# Minibinder swaps against a putative DNA-binding transcriptional regulator

The target was a putative DNA-binding transcriptional regulator from Bacillota, possibly a single domain of the full protein.

Target sequence: MTKRNVKDPEERKQELINIASRLFEKYGYEKVSVRDILAEVNGAPGMFYYYFKSKEDIFLACMETYFEEKLKNKLDILQNKEMDYEERIKIVRELIVKDIGQFTTRYNFSKENSITDNSYRLWELIHYIGKFINVYSEFIIEGIENKK

Starting binder sequence: NEAIEELDGLRRAARRGRGRGSREAEVVVKALALILRADPDDPESLPELKEAADDLRELGRESRRRRRR

Predicted complex (target, then binder):
Amino acid sequence: MTKRNVKDPEERKQELINIASRLFEKYGYEKVSVRDILAEVNGAPGMFYYYFKSKEDIFLACMETYFEEKLKNKLDILQNKEMDYEERIKIVRELIVKDIGQFTTRYNFSKENSITDNSYRLWELIHYIGKFINVYSEFIIEGIENKK
Amino acid sequence: NEAIEELDGLRRAARRGRGRGSREAEVVVKALALILRADPDDPESLPELKEAADDLRELGRESRRRRRR
């Protein structure tokens, strides 16, 4: 029997997400098709539908991955007990400012109906901010309790 | 600073929109500003973060209808 050299299904799924994320960022959601994503992987046409039901499905996965990375980067700093509290809050504030700049660019809050055009992006952002507030509240409590 | 001023400008723009999405944008931008202002030396920080969390939770319920199968 020949040994099969196949990627872990999660690695292949993530490869599709990474490709789709690049295309969505470069061209926008509306201008990217499942066919465009398939062309980038040079794979069998059915490979996409094994992992995702639609363009919408992979787009939500892209946004989830994006925000999970943002949250992890801040958690790593907030939970680093070897670092001074003042250093941790300073670094995290800098990361928050950077993320706000990216959010304002991506969501175009000033344009009428822009949020309805990006409805899936909006609730992923809402979900991310909700998760972050909980973590950040605990960090603020830590700072209050650290005062002698 | 510049980030807070940018958020204030976006909040005013969202209020002028008056309609679908403008309320959600205003809530989101307000929450970001409250997060950026939070400080353990400010007794308003925890109440403000709780208010923002509550507002976002309500928006999350309303927005989930777009994610239904």

Every structure and binding outcome described here was computed, and none was measured.

## Helix 2 and its flanking helices

R37L yielded a binder predicted to grip the target far less firmly than the starting design. Binder R37, at the end of helix 2, had made no consistent contact, and the leucine only grazed target R93. The binder nevertheless shifted on the target. Although new contacts formed, its A3, L7 and A38 came away from target V97, I100 and I140, respectively. The arginine may have supported the original pose indirectly, and the starting binder remained the working design.

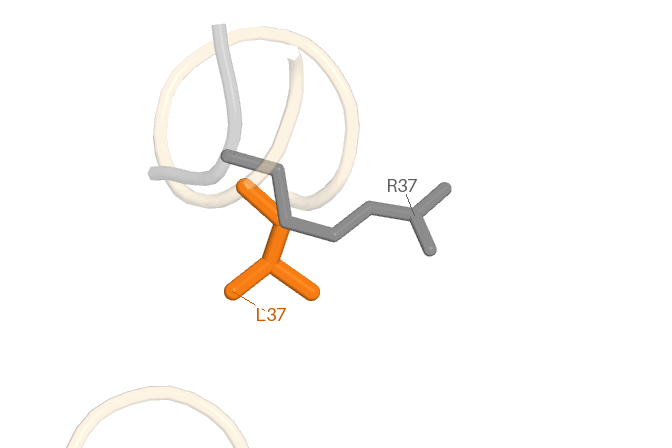
R37L, with no target residue near enough to draw; in the close-ups, the old side chain is gray, the new one orange and target residues blue. Throughout, dashed lines are the polar contacts of just the one model drawn; a bond that most other predictions lack is treated as absent in the text.

The affinity of the A25V/S63N mutant was estimated to be higher than that of the working design. In helix 2, the alanine had rested against target F109, whereas the larger, branched valine met target L122, a suitably nonpolar partner. In helix 3, asparagine lay against target W123 as serine had. Binder E2 and E6 also settled onto target V97, with E6 reaching I100, while the salt bridge from binder D39 to target R93 disappeared. Neither swap was tested alone, so the gain belonged to the pair. Both were carried into the working design.

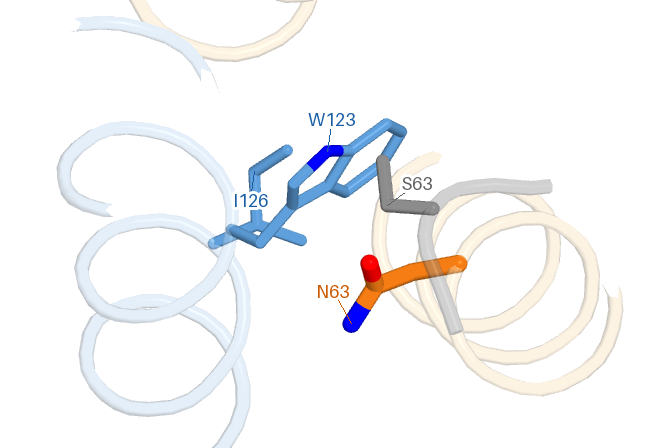
S63N, shown with target W123 and I126.

With R16I in the binder, the predicted binding verdict was much worse. The helix 1 arginine had only brushed target K111, and isoleucine found no lasting partner. Farther along the helix, binder E6 lost target V97. These small changes did not account for so large a drop, although a β-branched, hydrophobic residue is generally less suited than arginine to an exposed helical site. The swap was dropped.

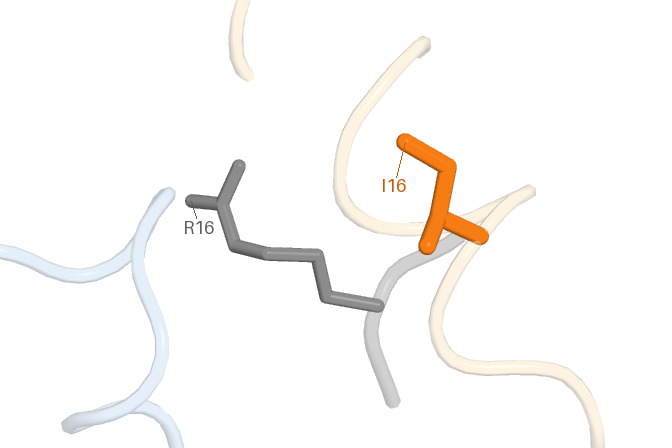
R16I, with the old binder laid onto the new pose and no target residue close enough to draw.

## The surface around target L122 and I126

With A13F and G21Y introduced, the computed affinity held roughly steady. In helix 1, the alanine had grazed target T104, and phenylalanine made similarly marginal contact with target N118 and R121. In the following loop, tyrosine lay across target I115, S119 and L122, where glycine had scarcely reached L122. Binder L10 regained target T104, but binder L7 left target I100, and binder E24 and L56 left target I126. The added aromatic contact may have been offset by these losses. Neither swap was kept.

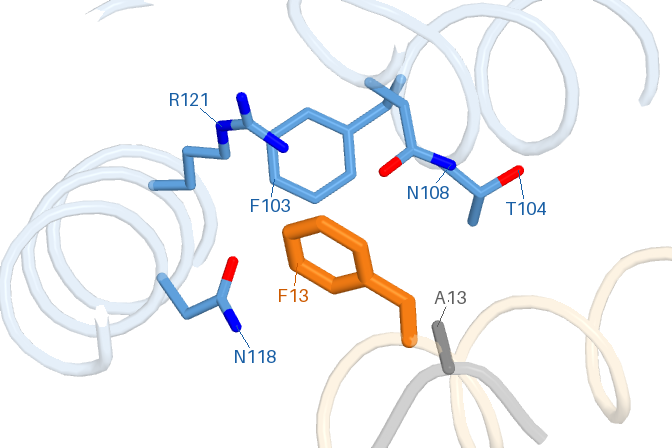
A13F, shown with target F103, T104, N108, N118 and R121.

E24V gave a binder expected to hold the target less firmly than the working design. The glutamate, early in helix 2, had leaned on target I126. Valine kept that contact and added target L122, but binder E2, E6 and L36 all lost target V97. A more hydrophobic local contact thus came with a looser fit at a distant site, and the glutamate was retained.

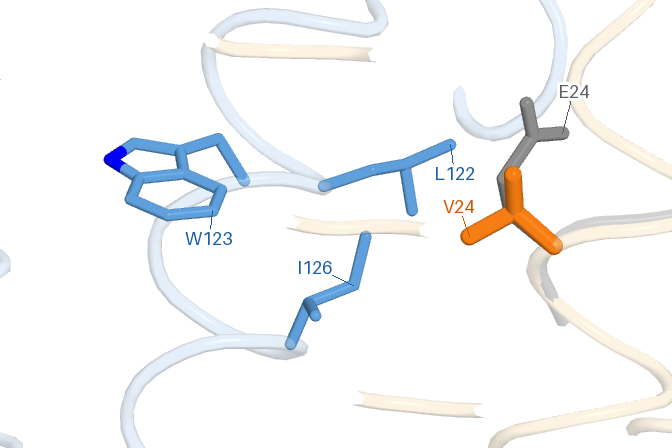
E24V, shown with target L122, W123 and I126.

The E24F mutant's affinity was also estimated to be lower than that of the working design. The ring extended the glutamate's contact with target I126 to L122 and L125. Despite some gains elsewhere, binder V28, L32 and L46 lost their hold on target L125, I129 and I144, respectively. Both a small and a large hydrophobic residue had now added local contact while disturbing other packing, which suggested that a flexible, polar side chain suited this position better. E24 again stayed.

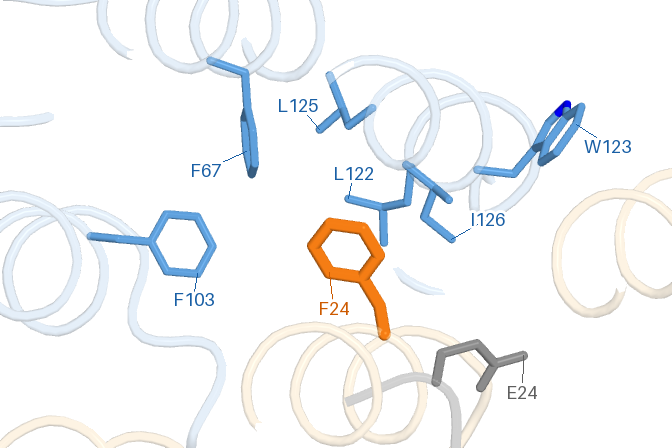
E24F, shown with nearby target residues including L122, W123, L125 and I126.

## The start of helix 1 and the turn into helix 3

For E6Q together with D41N, the modelled verdict was a large loss of binding. Binder E6 had lain against target V97 and I100, whereas glutamine contacted I100 and G101. In the loop before helix 3, binder D41 had formed a salt bridge with target K147; the neutral asparagine instead hydrogen-bonded to target E86. Binder L7 also lost target I100, and binder V28 lost target L125 and I129. Removal of the salt bridge was a plausible cause, but the effects of the swaps could not be separated. Both were discarded.

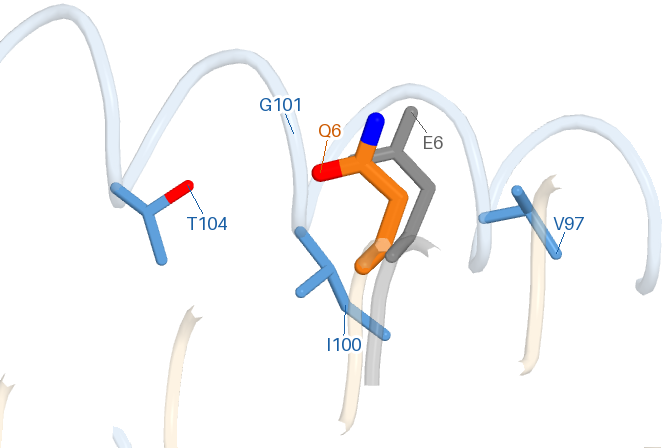
E6Q, shown with target V97, I100, G101 and T104.

With L7I and L46A introduced, predicted affinity was essentially unchanged. Binder L7 had packed against target I100, which isoleucine only skimmed. Binder L46, in helix 3, had covered target S137, I140, I141 and I144, and alanine retained only I141. Helix 1 rearranged its contacts: binder A3 met target V97 and I100 as E2 and E6 left V97, and E6 hydrogen-bonded to target T104. These gains may have compensated for the smaller hydrophobic footprint. The working design kept both leucines.

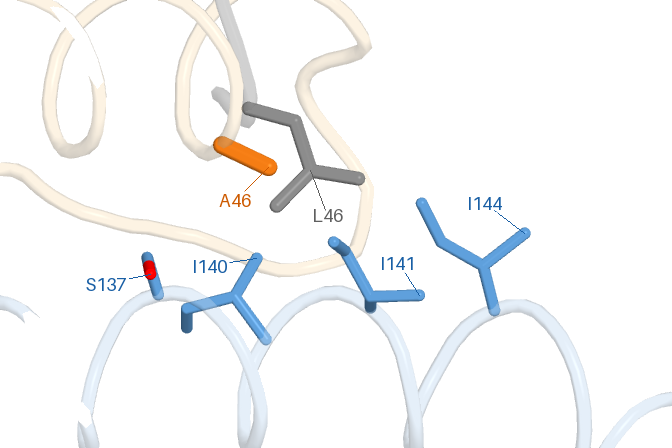
L46A, shown with target S137, I140, I141 and I144.

E2L produced a binder predicted to grip far less firmly than the working design. The glutamate had rested on target V97, but leucine made no persistent contact, despite being the apparent chemical match for a valine. Binder E6 and L36 also lost V97, and binder V28 lost target I129. An acidic residue near a helix N-terminus can stabilize the helix, so E2 may have helped to position this end of the binder. The swap was not adopted.

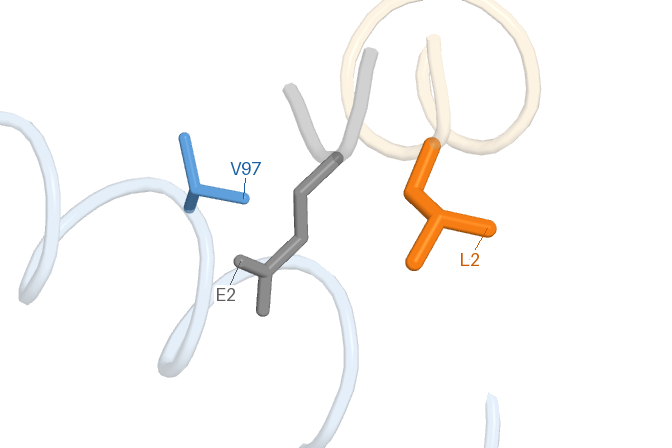
E2L, shown with target V97.

The affinity of the R37P/R66A mutant was estimated to be far below that of the working design. Binder R37 had lightly touched target R93, and binder R66, late in helix 3, had lain against target W123. The mutant could not be placed on the target with confidence, so its contacts were unknown. Proline may have distorted the end of helix 2, and alanine offered little surface to a tryptophan. The result agreed with the sensitivity seen for R37L but did not isolate either swap. Both arginines were kept.

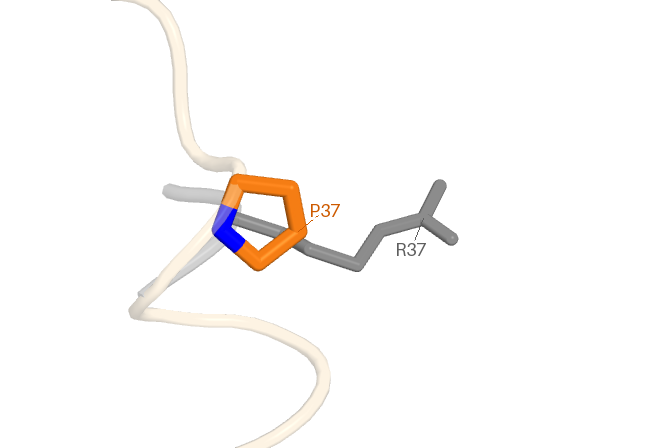
R37P, with no target residue close enough to draw.

The computed verdict on I35F was markedly worse binding. The helix 2 isoleucine had nestled against target F132, I133 and Y136. Phenylalanine gave up F132, reached S137 and I140, and formed a backbone hydrogen bond to target R93. The binder moved, bringing its D41 close to the like-charged target E86, separating its E6 from target V97 and I100, and separating its V28 from target L125. The ring was probably too bulky for the original seat, and I35 was retained.

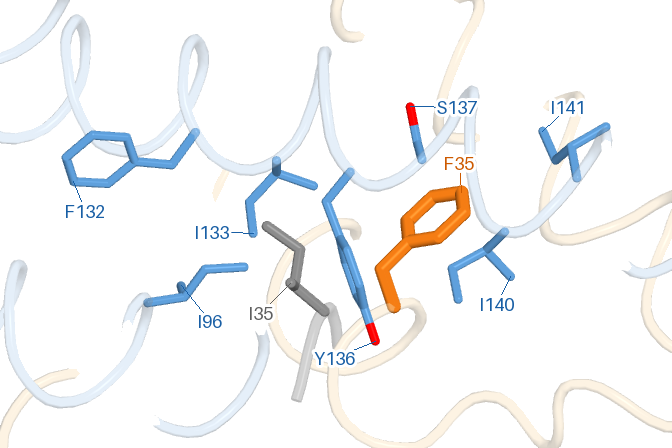
I35F, shown with nearby target residues including F132, I133, Y136, S137 and I140.

With E6A and A38G introduced, modelled affinity fell sharply. Alanine at binder position 6 kept target I100 but lost V97. In the loop after helix 2, glycine preserved the backbone hydrogen bond to target R93 but lacked the methyl group that had met target I140. Binder E2, L7 and P40 also lost target V97, I100 and Y85, respectively. Reduced packing and a more flexible loop could each have contributed. As with E6Q, a second swap obscured the role of position 6, and the mutant was set aside.

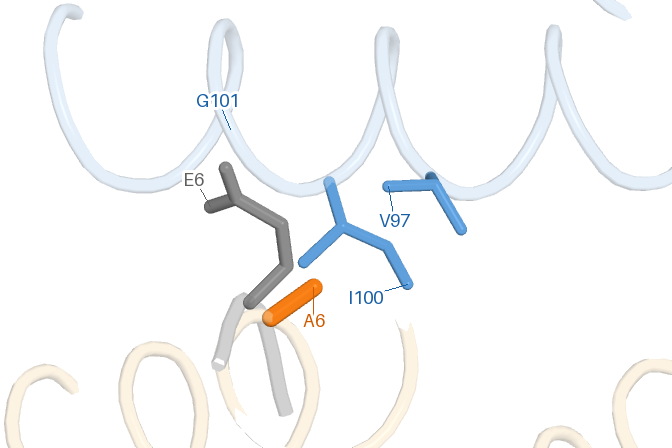
E6A, shown with target V97, I100 and G101.

## The face toward target F109 and its surroundings

A14L yielded a binder predicted to grip the target more firmly than the working design. The helix 1 alanine had no regular partner, whereas leucine reached target F109, L122 and L125. Binder R16 also gained a hydrogen bond to the backbone of target F109, while binder E24 lost target I126. The longer nonpolar side chain appeared to fill unused space against this hydrophobic cluster. A14L joined A25V and S63N in the working design.

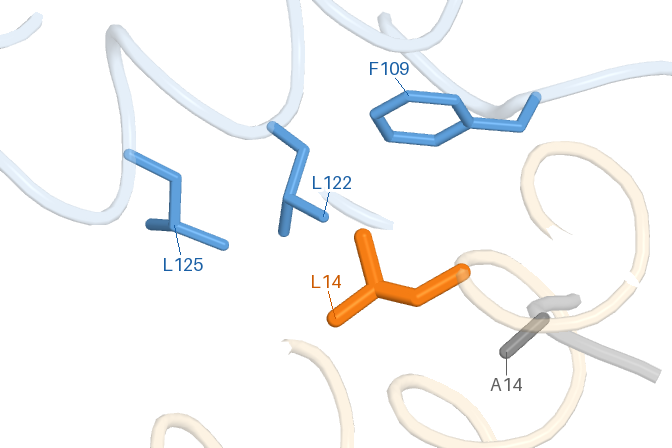
A14L, shown with target F109, L122 and L125.

The G21Y/G60D mutant's affinity was estimated to be close to that of the updated working design. Neither glycine had engaged the target consistently. The loop tyrosine lay against target L122, and the helix 3 aspartate contacted and hydrogen-bonded to target H127. Binder R18 and E24 also picked up target N118 and I126, respectively. The extra contacts brought no clear predicted benefit, as in the earlier pairing of G21Y, perhaps because they lay at the rim, where water competes. Neither swap was carried forward.

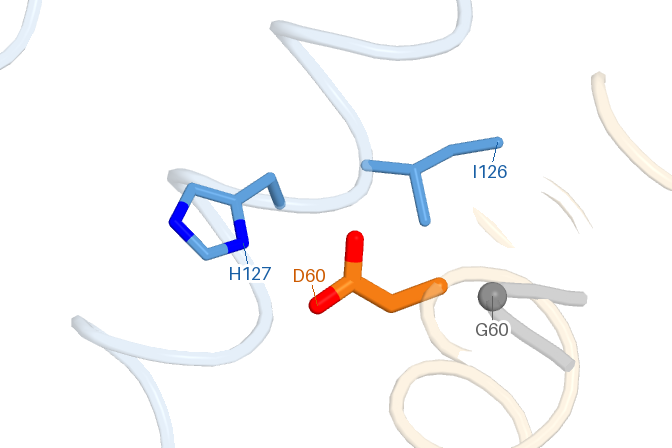
G60D, shown with target I126 and H127.

For G9Q, the predicted verdict was steady binding. Glycine and glutamine both only grazed target T104 from helix 1, and no other contacts changed. The position seemed peripheral enough to accept a longer polar side chain without benefiting from it. The working design was unchanged.

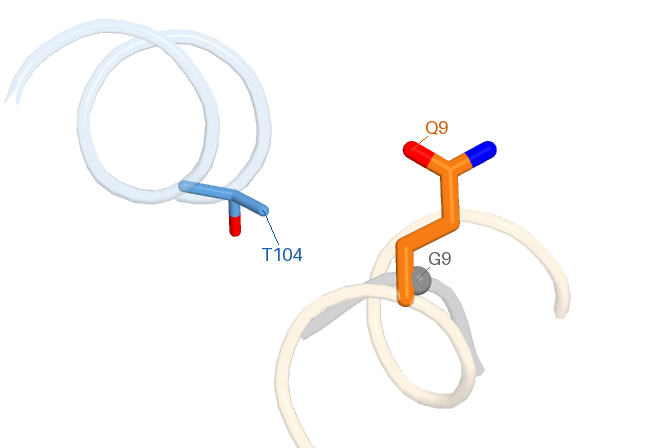
G9Q, shown with target T104.

With R18F and L49V introduced, the expected affinity dropped steeply. Binder R18, at the end of helix 1, had hydrogen-bonded to target S119 and rested on L122. Phenylalanine contacted target F109, N118, S119 and L122 but could not form that hydrogen bond, and binder L14 lost target L122. In helix 3, valine kept the contacts of binder L49 with target I133 and S137. The ring may have crowded L14, although the shorter, less helix-favoring valine could also have been responsible. Both swaps were dropped.

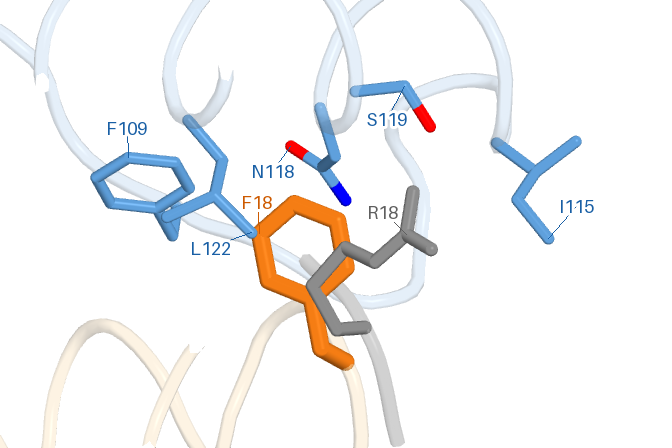
R18F, shown with target F109, I115, N118, S119 and L122.

## The interface as a whole

The best design carried A14L, A25V and S63N. It was predicted to bind better than the starting binder, and its interface was modelled with confidence.

Final binder sequence: NEAIEELDGLRRALRRGRGRGSREVEVVVKALALILRADPDDPESLPELKEAADDLRELGRENRRRRRR

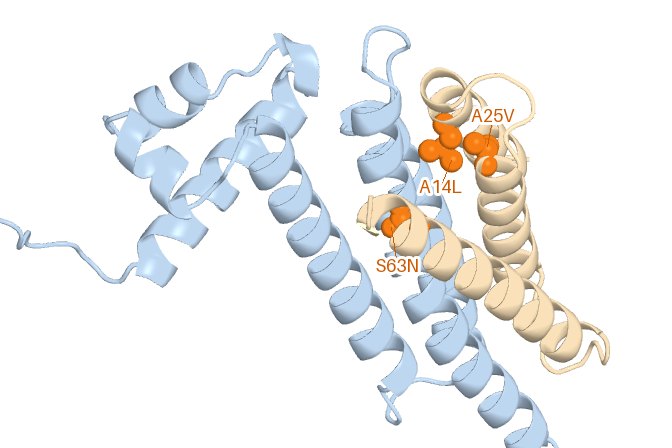
The whole final complex, with the target in pale blue, the binder in pale orange and the side chains that differ from the start as orange spheres.

The predictions favored aliphatic side chains along the target's hydrophobic helical surface. Binder L7, L10 and L32 covered target I100, binder L36 met I96 and V97, and binder V28, L56 and L59 gathered around target I126. Binder P40 and L46 lay against target I140 and I144, although L46A was tolerated alongside L7I. The most direct size preferences were leucine over alanine at position 14, facing target F109, L122 and L125, and isoleucine over phenylalanine at position 35, facing target F132, I133 and Y136. V25 and N63 were supported only as a pair.

At the margins, the predictions favored keeping charged residues. Hydrophobic replacements at binder E2, R16, E24 and R37 each lowered predicted affinity on their own. Paired swaps gave weaker grounds for retaining binder E6 near target V97, R18 at target S119, A38 at target I140, D41 at target K147 and R66 at target W123. Larger residues at binder positions 9, 13, 21 and 60 offered no clear gain in the combinations tried. Overall, the models favored filling vacant hydrophobic space while avoiding extra bulk at occupied sites and greasy replacements for charged residues at the rim.